# Swapping side chains on a minibinder for a phosphate transporter protein

The target was a phosphate ABC transporter substrate-binding protein from Gammaproteobacteria.

Target sequence: MIRELKTLLLLSVMLSSFSPLAMAEGYSVIVHPSNSAEFDKGTVERIFLSKEKTFTNGQPAVPIEIQQPSTHRDYFQETIIRKTDSQVRSYWAMLMFSGKGTPPKEVASEAEVLELISKNPNTLGYIPSDMVTANVKVVLSF

Starting binder: DEKKEVQFYLKVLKNAMEYFMKFFLESSKSEEEVKNLEKIFKFMKEEFKKLEKTKKLEDVLEFAKRFLKLVKYLLKFAN

Co-folded model of the target and the binder:
Amino acid sequence: MIRELKTLLLLSVMLSSFSPLAMAEGYSVIVHPSNSAEFDKGTVERIFLSKEKTFTNGQPAVPIEIQQPSTHRDYFQETIIRKTDSQVRSYWAMLMFSGKGTPPKEVASEAEVLELISKNPNTLGYIPSDMVTANVKVVLSF
Amino acid sequence: DEKKEVQFYLKVLKNAMEYFMKFFLESSKSEEEVKNLEKIFKFMKEEFKKLEKTKKLEDVLEFAKRFLKLVKYLLKFAN
Repeated sequence: MIRELKTLLLLSVMLSSFSPLAMAEGYSVIVHPSNSAEFDKGTVERIFLSKEKTFTNGQPAVPIEIQQPSTHRDYFQETIIRKTDSQVRSYWAMLMFSGKGTPPKEVASEAEVLELISKNPNTLGYIPSDMVTANVKVVLSF
Repeated sequence: DEKKEVQFYLKVLKNAMEYFMKFFLESSKSEEEVKNLEKIFKFMKEEFKKLEKTKKLEDVLEFAKRFLKLVKYLLKFAN
């Protein structure tokens, strides 16, 4: 009885240690595990805005965006893109009208981002850090 | 004739542009959105002034296609 109580107490402490503080880490920019390119916030921004069309290794870069409304997209836009949603809309409206680009492919969920990135070597995206799996490579935290 | 046809479609296009510019500015919910729309519309108006010099109906139709693409994009965010 005393040993079982100690075991339950230790398990309870271990479970408590794994819980919500890990959730406070925010977001990860992810790529396919084979992607050898180098990344920083500026490179991610430029790729998502079509200002750069390749990774640093020369391979085509295909950014994957999350559909609005999304608080995760809002945070990515604030911290990495550094544009409000209105500014992003006007940026793409101008590029499209001038024939100079189109917005990134949009998907409905972070799970779709994860699946696309794990299967497609030239894609990049972002997800909450607690959704990261071994099937993708984290290149930036924000 | 082709010259009269071009002038007719330029007038129709100008009227449509003015209608939709007013619509989007009046539908705007923030000062930032108005400022951003005004930048886009200023560029579009400058491109239309260049278009008004054309004698080719093809140029007018291509501009109209670009304009409708812009309207379709902006309508995604209306409401």

The structures and effects described here came from computer prediction rather than measurement, and real binding may differ.

## 1. Positions 32 and 66

With the binder swaps E to D at position 32 and R to N at position 66, the variant looked like a worse binder than the starting design in the prediction. On helix 2, E32 had hydrogen-bonded to target T84 and rested against T84 and S86. The shorter aspartate made only a hydrogen bond to S86. On helix 3, N66 kept arginine's hydrogen bond to the backbone of target F97, so lost reach at 32 was the more visible cost.

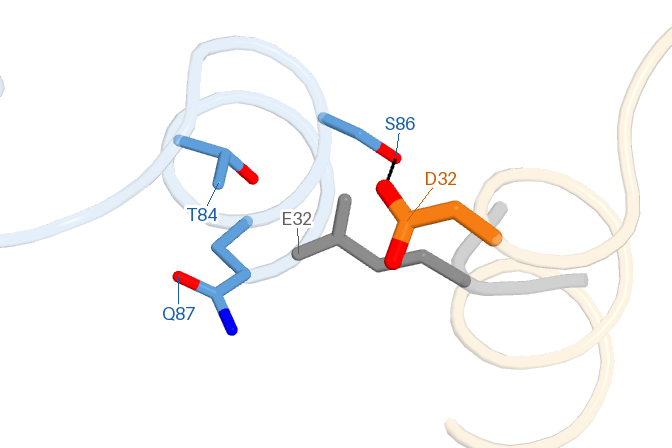
E to D at position 32 near target T84, S86 and Q87, with the old side chain gray, the new one orange and target residues blue. Throughout, dashed lines are the polar contacts of just the one model drawn; a bond that most other predictions lack is treated as absent in the text.

## 2. Positions 33 and 74

After E to Q at position 33 and L to Y at position 74, predicted engagement of the target waned. E33 had formed a salt bridge with target R89, which neutral glutamine only grazed. On helix 3, tyrosine pressed against target A93 more than leucine had, but this probably did not repay the lost charge pair.

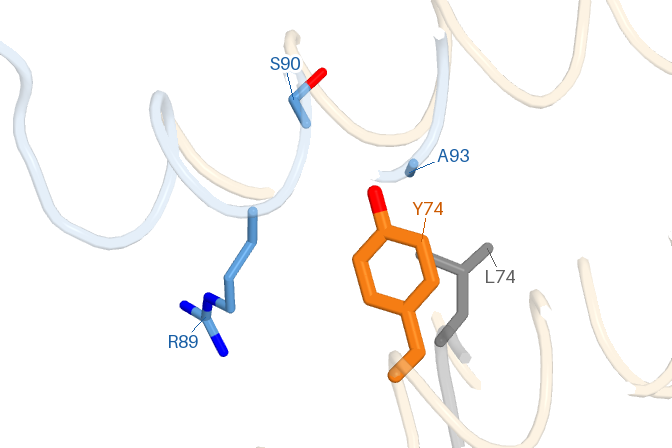
L to Y at position 74, beside target R89, S90 and A93.

## 3. Positions 36, 44 and 48

Once N to L at position 36, M to V at position 44 and F to Y at position 48 were made, the binder was expected to hold the target more loosely. L36 traded a hydrogen bond to target S86 for packing on S86 and S90. V44 still touched target F97, and position 48 had no lasting contact either way. Further along helix 2, E32 lost target T84 and E33 lost its salt bridge, suggesting a shift in how the helix sat.

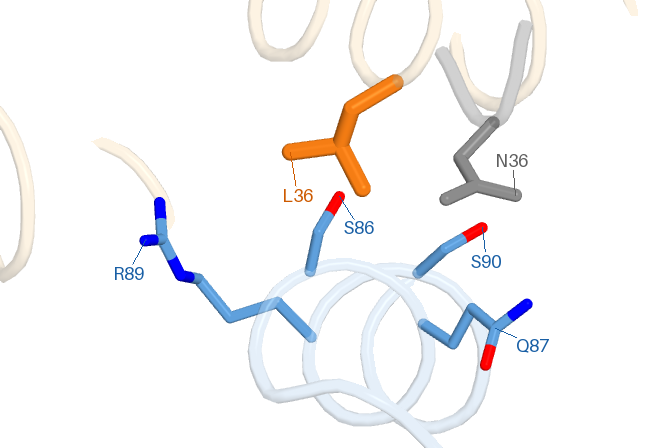
N to L at position 36, with target S86, Q87, R89 and S90.

## 4. Positions 70 and 74

This variant carried L to I at both positions 70 and 74, and predicted binding was greatly diminished. L70 had lain against target A93 and F97, while L74 skimmed A93. The new complex could not be placed reliably, leaving no contacts to compare. Isoleucine branches close to the backbone, and having two on neighboring turns may have disturbed helix 3.

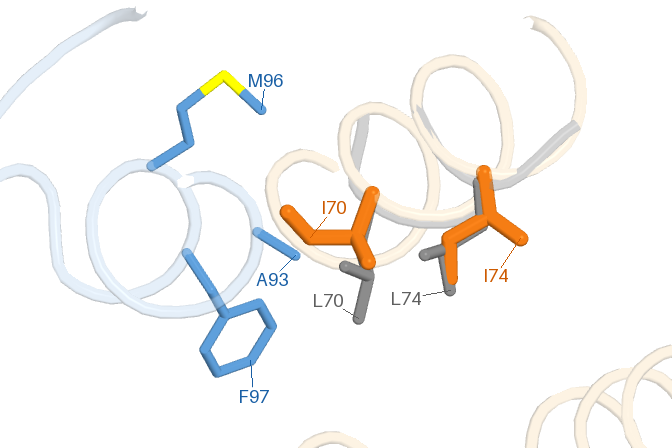
L to I at positions 70 and 74, near target A93, M96 and F97.

## 5. Positions 59 and 70

For D to E at position 59 and L to M at position 70, the predicted binding improved. Position 59 stayed clear of the target. M70 covered target A93 and F97 as leucine had, while binder L74 settled onto A93 and I40 moved from A93 to M94. Flexible methionine may have let its neighbors fit better. This variant became the best design so far.

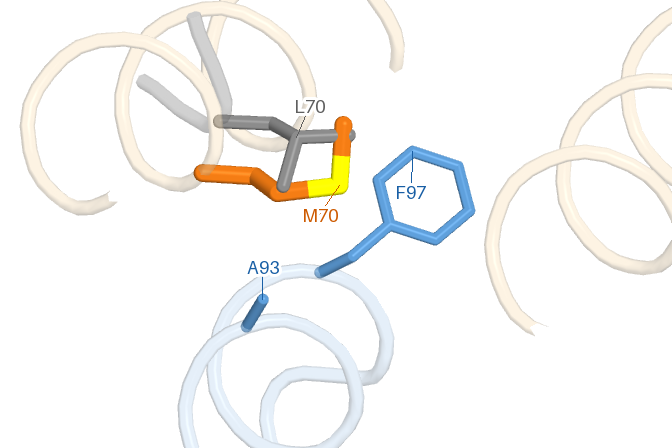
L to M at position 70, next to target A93 and F97.

## 6. Positions 67 and 69

With F to Q at position 67 and K to H at position 69, the modelled variant looked like a much worse binder than the best design so far. Before and after, these helix 3 positions only brushed target F97 and M96, respectively, so the contacts did not explain the drop. Phenylalanine may have been supporting the binder's own core.

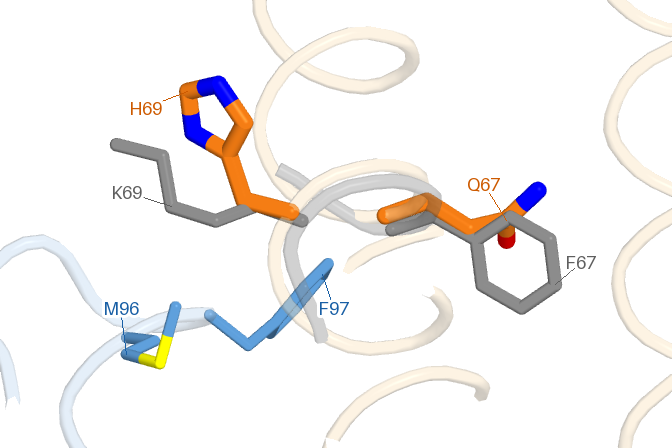
F to Q at position 67 and K to H at position 69, near target M96 and F97.

## 7. Positions 36 and 44

With N to L at position 36 and M to V at position 44, predicted engagement intensified. L36 gave up the hydrogen bond to target S86 but spread across S86, Q87 and S90, and V44 stayed on target F97. Even polar residues offer carbon surfaces for a leucine to cover. Both swaps were carried forward.

Variant 3 had included the same pair, which cast suspicion on its tyrosine at 48, although it also lacked E59 and M70.

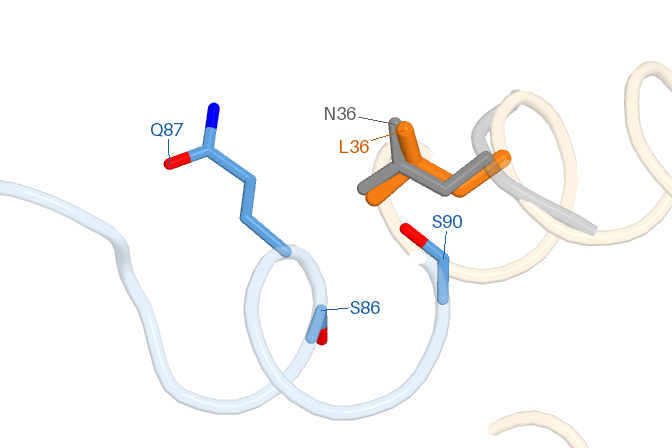
N to L at position 36, alongside target S86, Q87 and S90.

## 8. Positions 15, 40 and 43

Once N to P at position 15, I to V at position 40 and F to H at position 43 were adopted, the binder was predicted to grip more tightly. Position 15, on helix 1, lay away from the target. V40 kept target S90 and M94 and added A93, while histidine's ring took over phenylalanine's contacts with M94 and F97. Binder E32 and E33 also gained packing on target S86. Smaller side chains may have let helix 2 sit closer, though no swap could be credited alone. All three were kept.

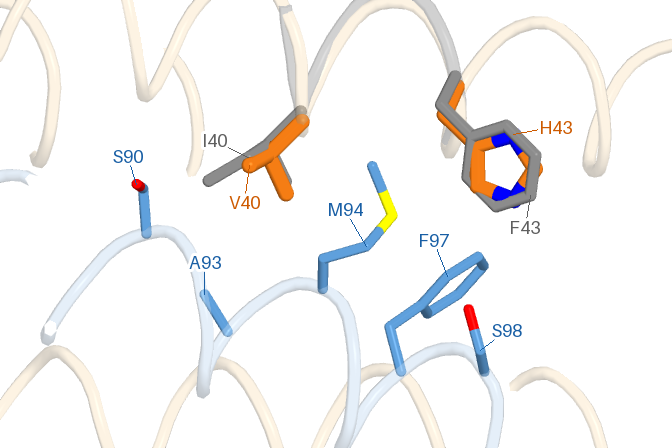
I to V at position 40 and F to H at position 43, with target S90, A93, M94, F97 and S98.

## 9. Positions 63 and 70

The next variant carried F to L at position 63 and M to V at position 70, and predicted binding was roughly preserved. L63 still met target F97, and V70 still met A93 and F97. Binder F48 gained contact with F97 as L74 left A93. Smaller hydrophobic residues seemed adequate here, but the swaps were not retained.

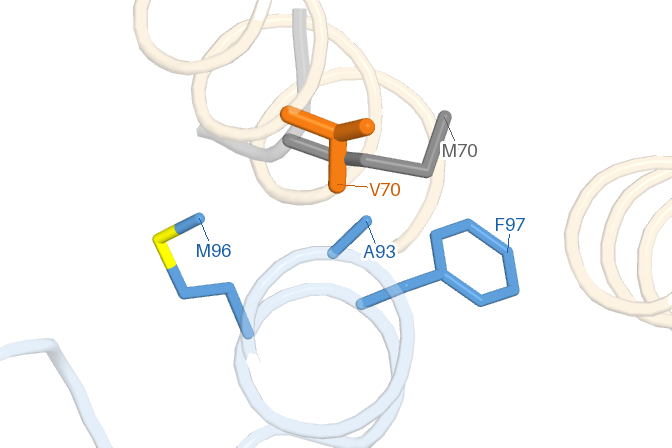
M to V at position 70, near target A93, M96 and F97.

## 10. Positions 33 and 47

For E to L at both positions 33 and 47, predicted binding weakened relative to the best design so far. L33 lay against target S86 and R89 but could not form a salt bridge. L47 touched target F97 as glutamate had, while binder H43 lost that contact. New hydrogen bonds elsewhere apparently did not compensate.

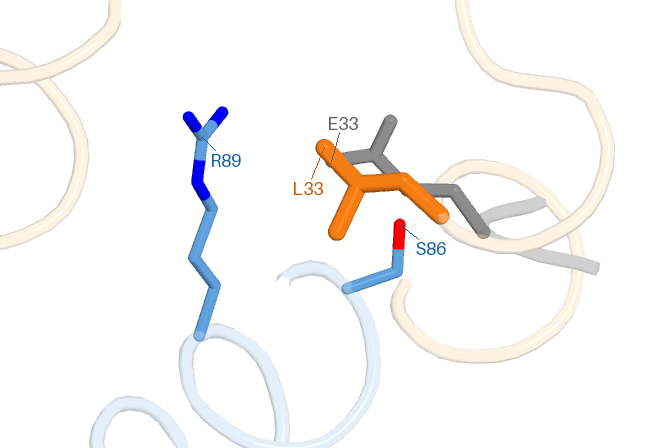
E to L at position 33, beside target S86 and R89.

## 11. Positions 36 and 67

With L to V at position 36 and F to L at position 67, the variant looked like a worse binder in the prediction. V36 touched target S86 and S90 instead of S86 and Q87. F67 had by now come to rest on target F97, which leucine scarcely reached. Either shortened side chain could have been responsible.

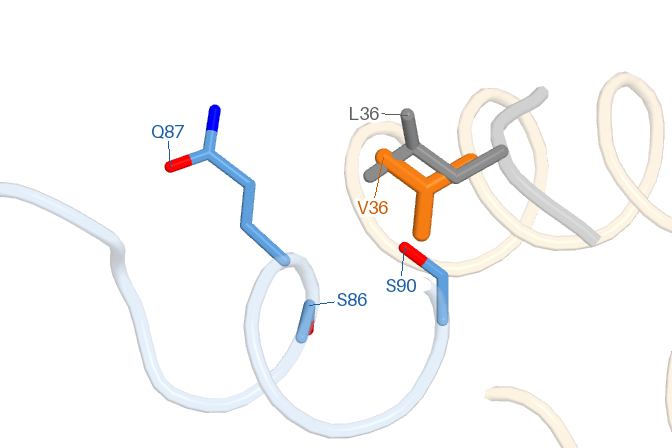
L to V at position 36, with target S86, Q87 and S90.

## 12. Positions 73 and 77

After Y to N at position 73 and F to Y at position 77, computed engagement declined. The binder's Y73 had spanned target R89, W92, M96 and P103, and asparagine retained only M96. Y77 rested on target R89 as phenylalanine had, so losing the broad ring at 73 seemed the likelier cause.

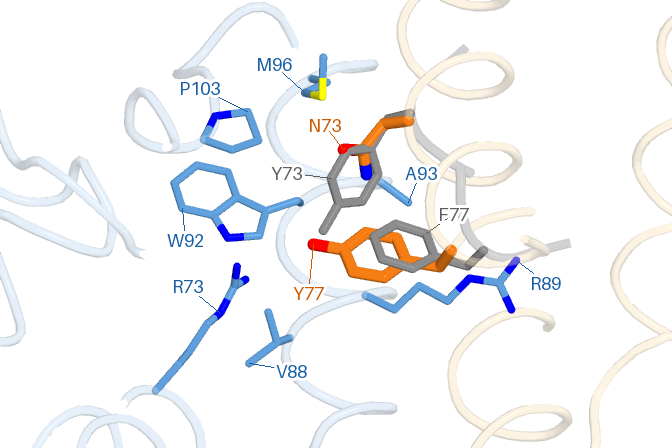
Y to N at binder position 73 and F to Y at position 77, with target R89, W92, M96 and P103 among the residues drawn.

## 13. Positions 33, 36 and 66

Once E to D at position 33, L to I at position 36 and R to Q at position 66 were made, the binder was expected to bind far more loosely. D33 kept the salt bridge to target R89, and I36 touched S86, Q87 and S90. Q66, however, lost the hydrogen bond to the target F97 backbone, and binder V40 slipped off A93. Keeping the charge pair was evidently not enough.

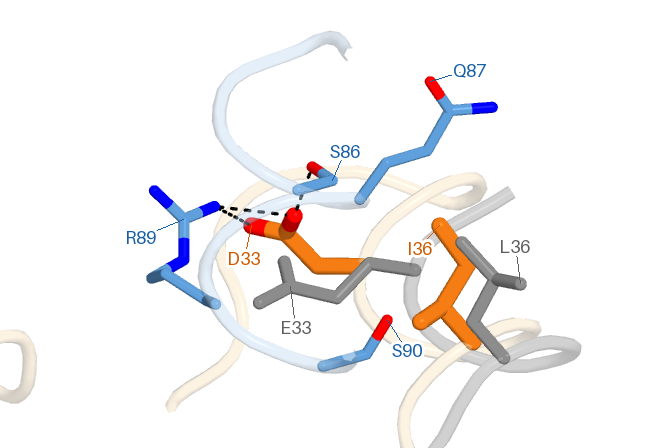
E to D at position 33 and L to I at position 36, near target S86, Q87, R89 and S90.

## 14. Positions 32 and 47

This variant had E to W at position 32 and E to Q at position 47, and predicted binding was diminished. Bulky tryptophan leaned on target Q87, abandoning T84 and S86, while Q47 stayed on target F97. As in variant 1, losing the T84 hydrogen bond was a plausible cost.

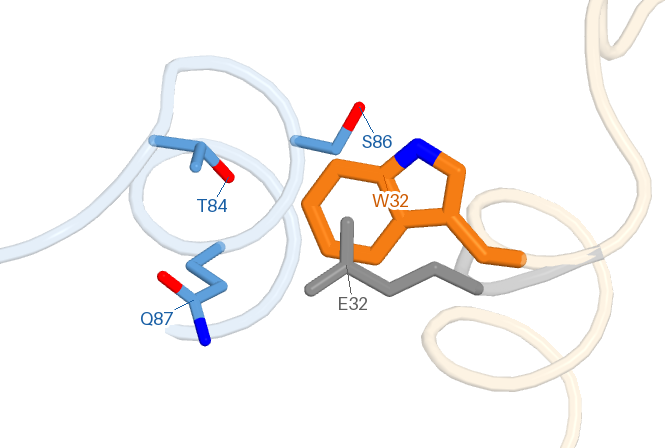
E to W at position 32, with target T84, S86 and Q87.

## 15. Positions 15 and 69

For P to S at position 15 and K to D at position 69, predicted binding was essentially unchanged, and neither swap was kept. Position 15 remained off the interface, and D69 skimmed target M96 as lysine had. Tolerance of a charge reversal at 69 suggested that variant 6 had suffered mainly from losing F67.

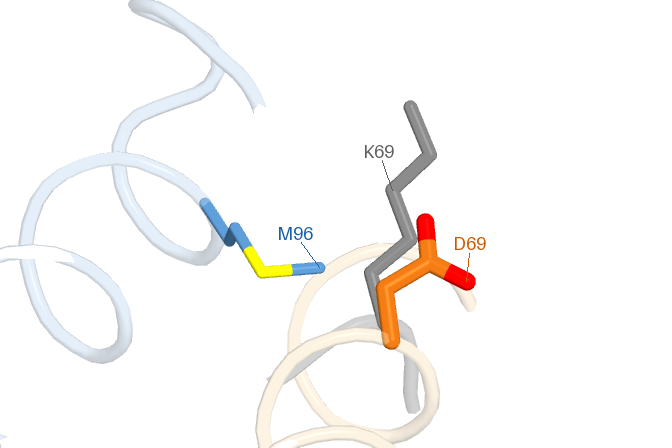
K to D at position 69, near target M96.

## 16. Positions 36 and 74

With L to E at position 36 and L to A at position 74, the modelled variant looked like a much worse binder. E36 kept target S86 and Q87 and added a hydrogen bond to S90, but alanine was too short to reach target A93. Partly burying a charge and leaving a gap could both have outweighed the new bond.

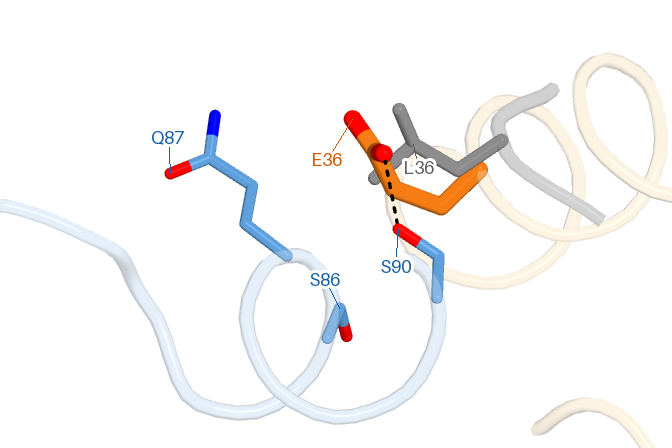
L to E at position 36, beside target S86, Q87 and S90.

## 17. Positions 33, 66 and 67

After E to K at position 33, R to L at position 66 and F to H at position 67, predicted engagement fell sharply. K33 replaced the salt bridge with a positive charge beside positive target R89. L66 touched target F97 and G99, but its side chain could not hydrogen-bond to the backbone. H67 stayed on F97, though with a more polar ring. Each change may have contributed.

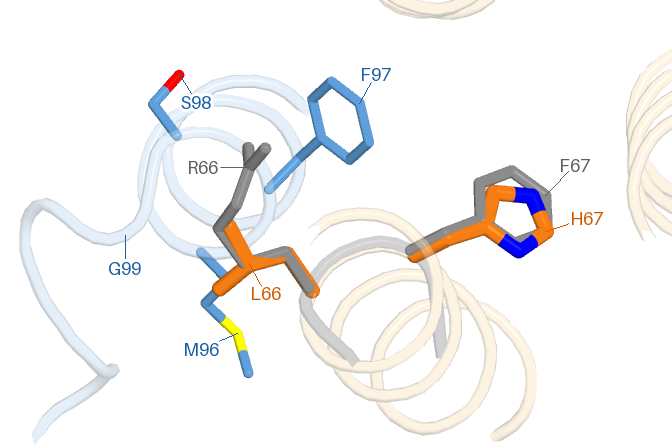
R to L at position 66 and F to H at position 67, with target M96, F97, S98 and G99.

## 18. Positions 66 and 67

Once R to D at position 66 and F to N at position 67 were made, the binder was predicted to bind much more loosely. Both still touched target F97, but the backbone hydrogen bond vanished. Aspartate, unlike arginine, has no side-chain hydrogen to donate, and asparagine offered little of phenylalanine's nonpolar surface.

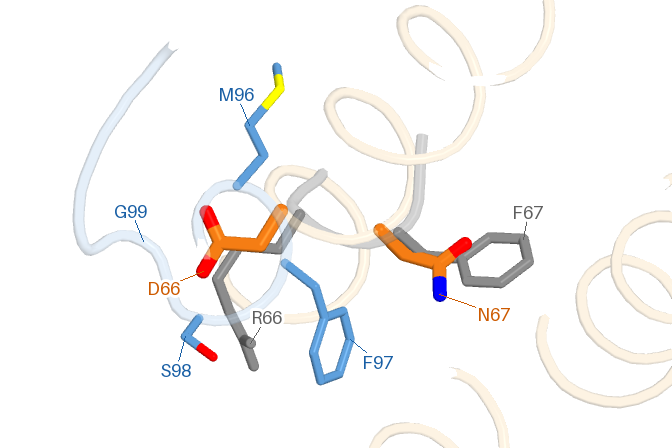
R to D at position 66 and F to N at position 67, near target M96, F97, S98 and G99.

## The resulting design

Variant 8 was the best overall, with a confidently modelled interface and far better predicted binding than the start. It carried P15, L36, V40, H43, V44, E59 and M70.

Final binder: DEKKEVQFYLKVLKPAMEYFMKFFLESSKSEEEVKLLEKVFKHVKEEFKKLEKTKKLEEVLEFAKRFLKMVKYLLKFAN

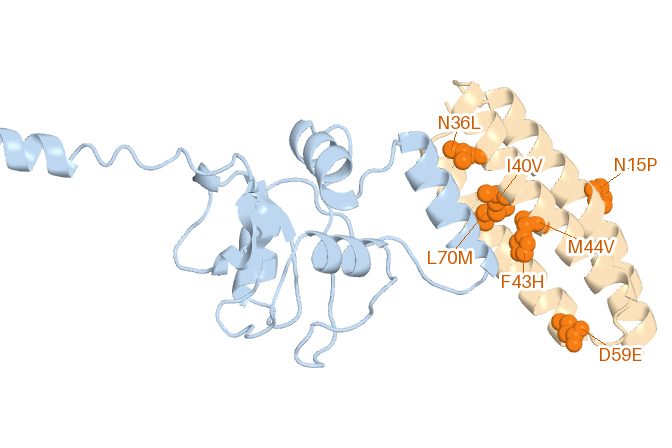
The whole final complex, with the target pale blue, the binder pale orange and the side chains that differ from the start as orange spheres.

## What this target wants

The predictions favored binder helices 2 and 3 lying along the target helix from S86 to S98. Because swaps came in groups, the preferences at single positions remain inferences.

At one end, target F97 was surrounded by binder H43, V44, E47, F63, R66, F67 and M70. Every replacement of F67 came with weaker predicted binding, most severely in variants with a polar residue there. Arginine was favored at 66, bonding to the target backbone, and the variants that lost this bond all fell steeply. Positions 63 and 70 tolerated smaller hydrophobic residues.

In the middle, the predictions favored leucine at 36, compact valine at 40 and leucine at 74 over target A93, with tyrosine at 73 spanning target R89, W92 and M96. At the other end, they favored glutamate at 32 to reach target T84 and at 33 to pair with target R89.

They argued against shortening or neutralizing those glutamates, placing a positive charge beside target R89, removing the rings at 67 and 73, or putting isoleucine at both 70 and 74. Extra hydrogen bonds did not rescue variants that gave up these features.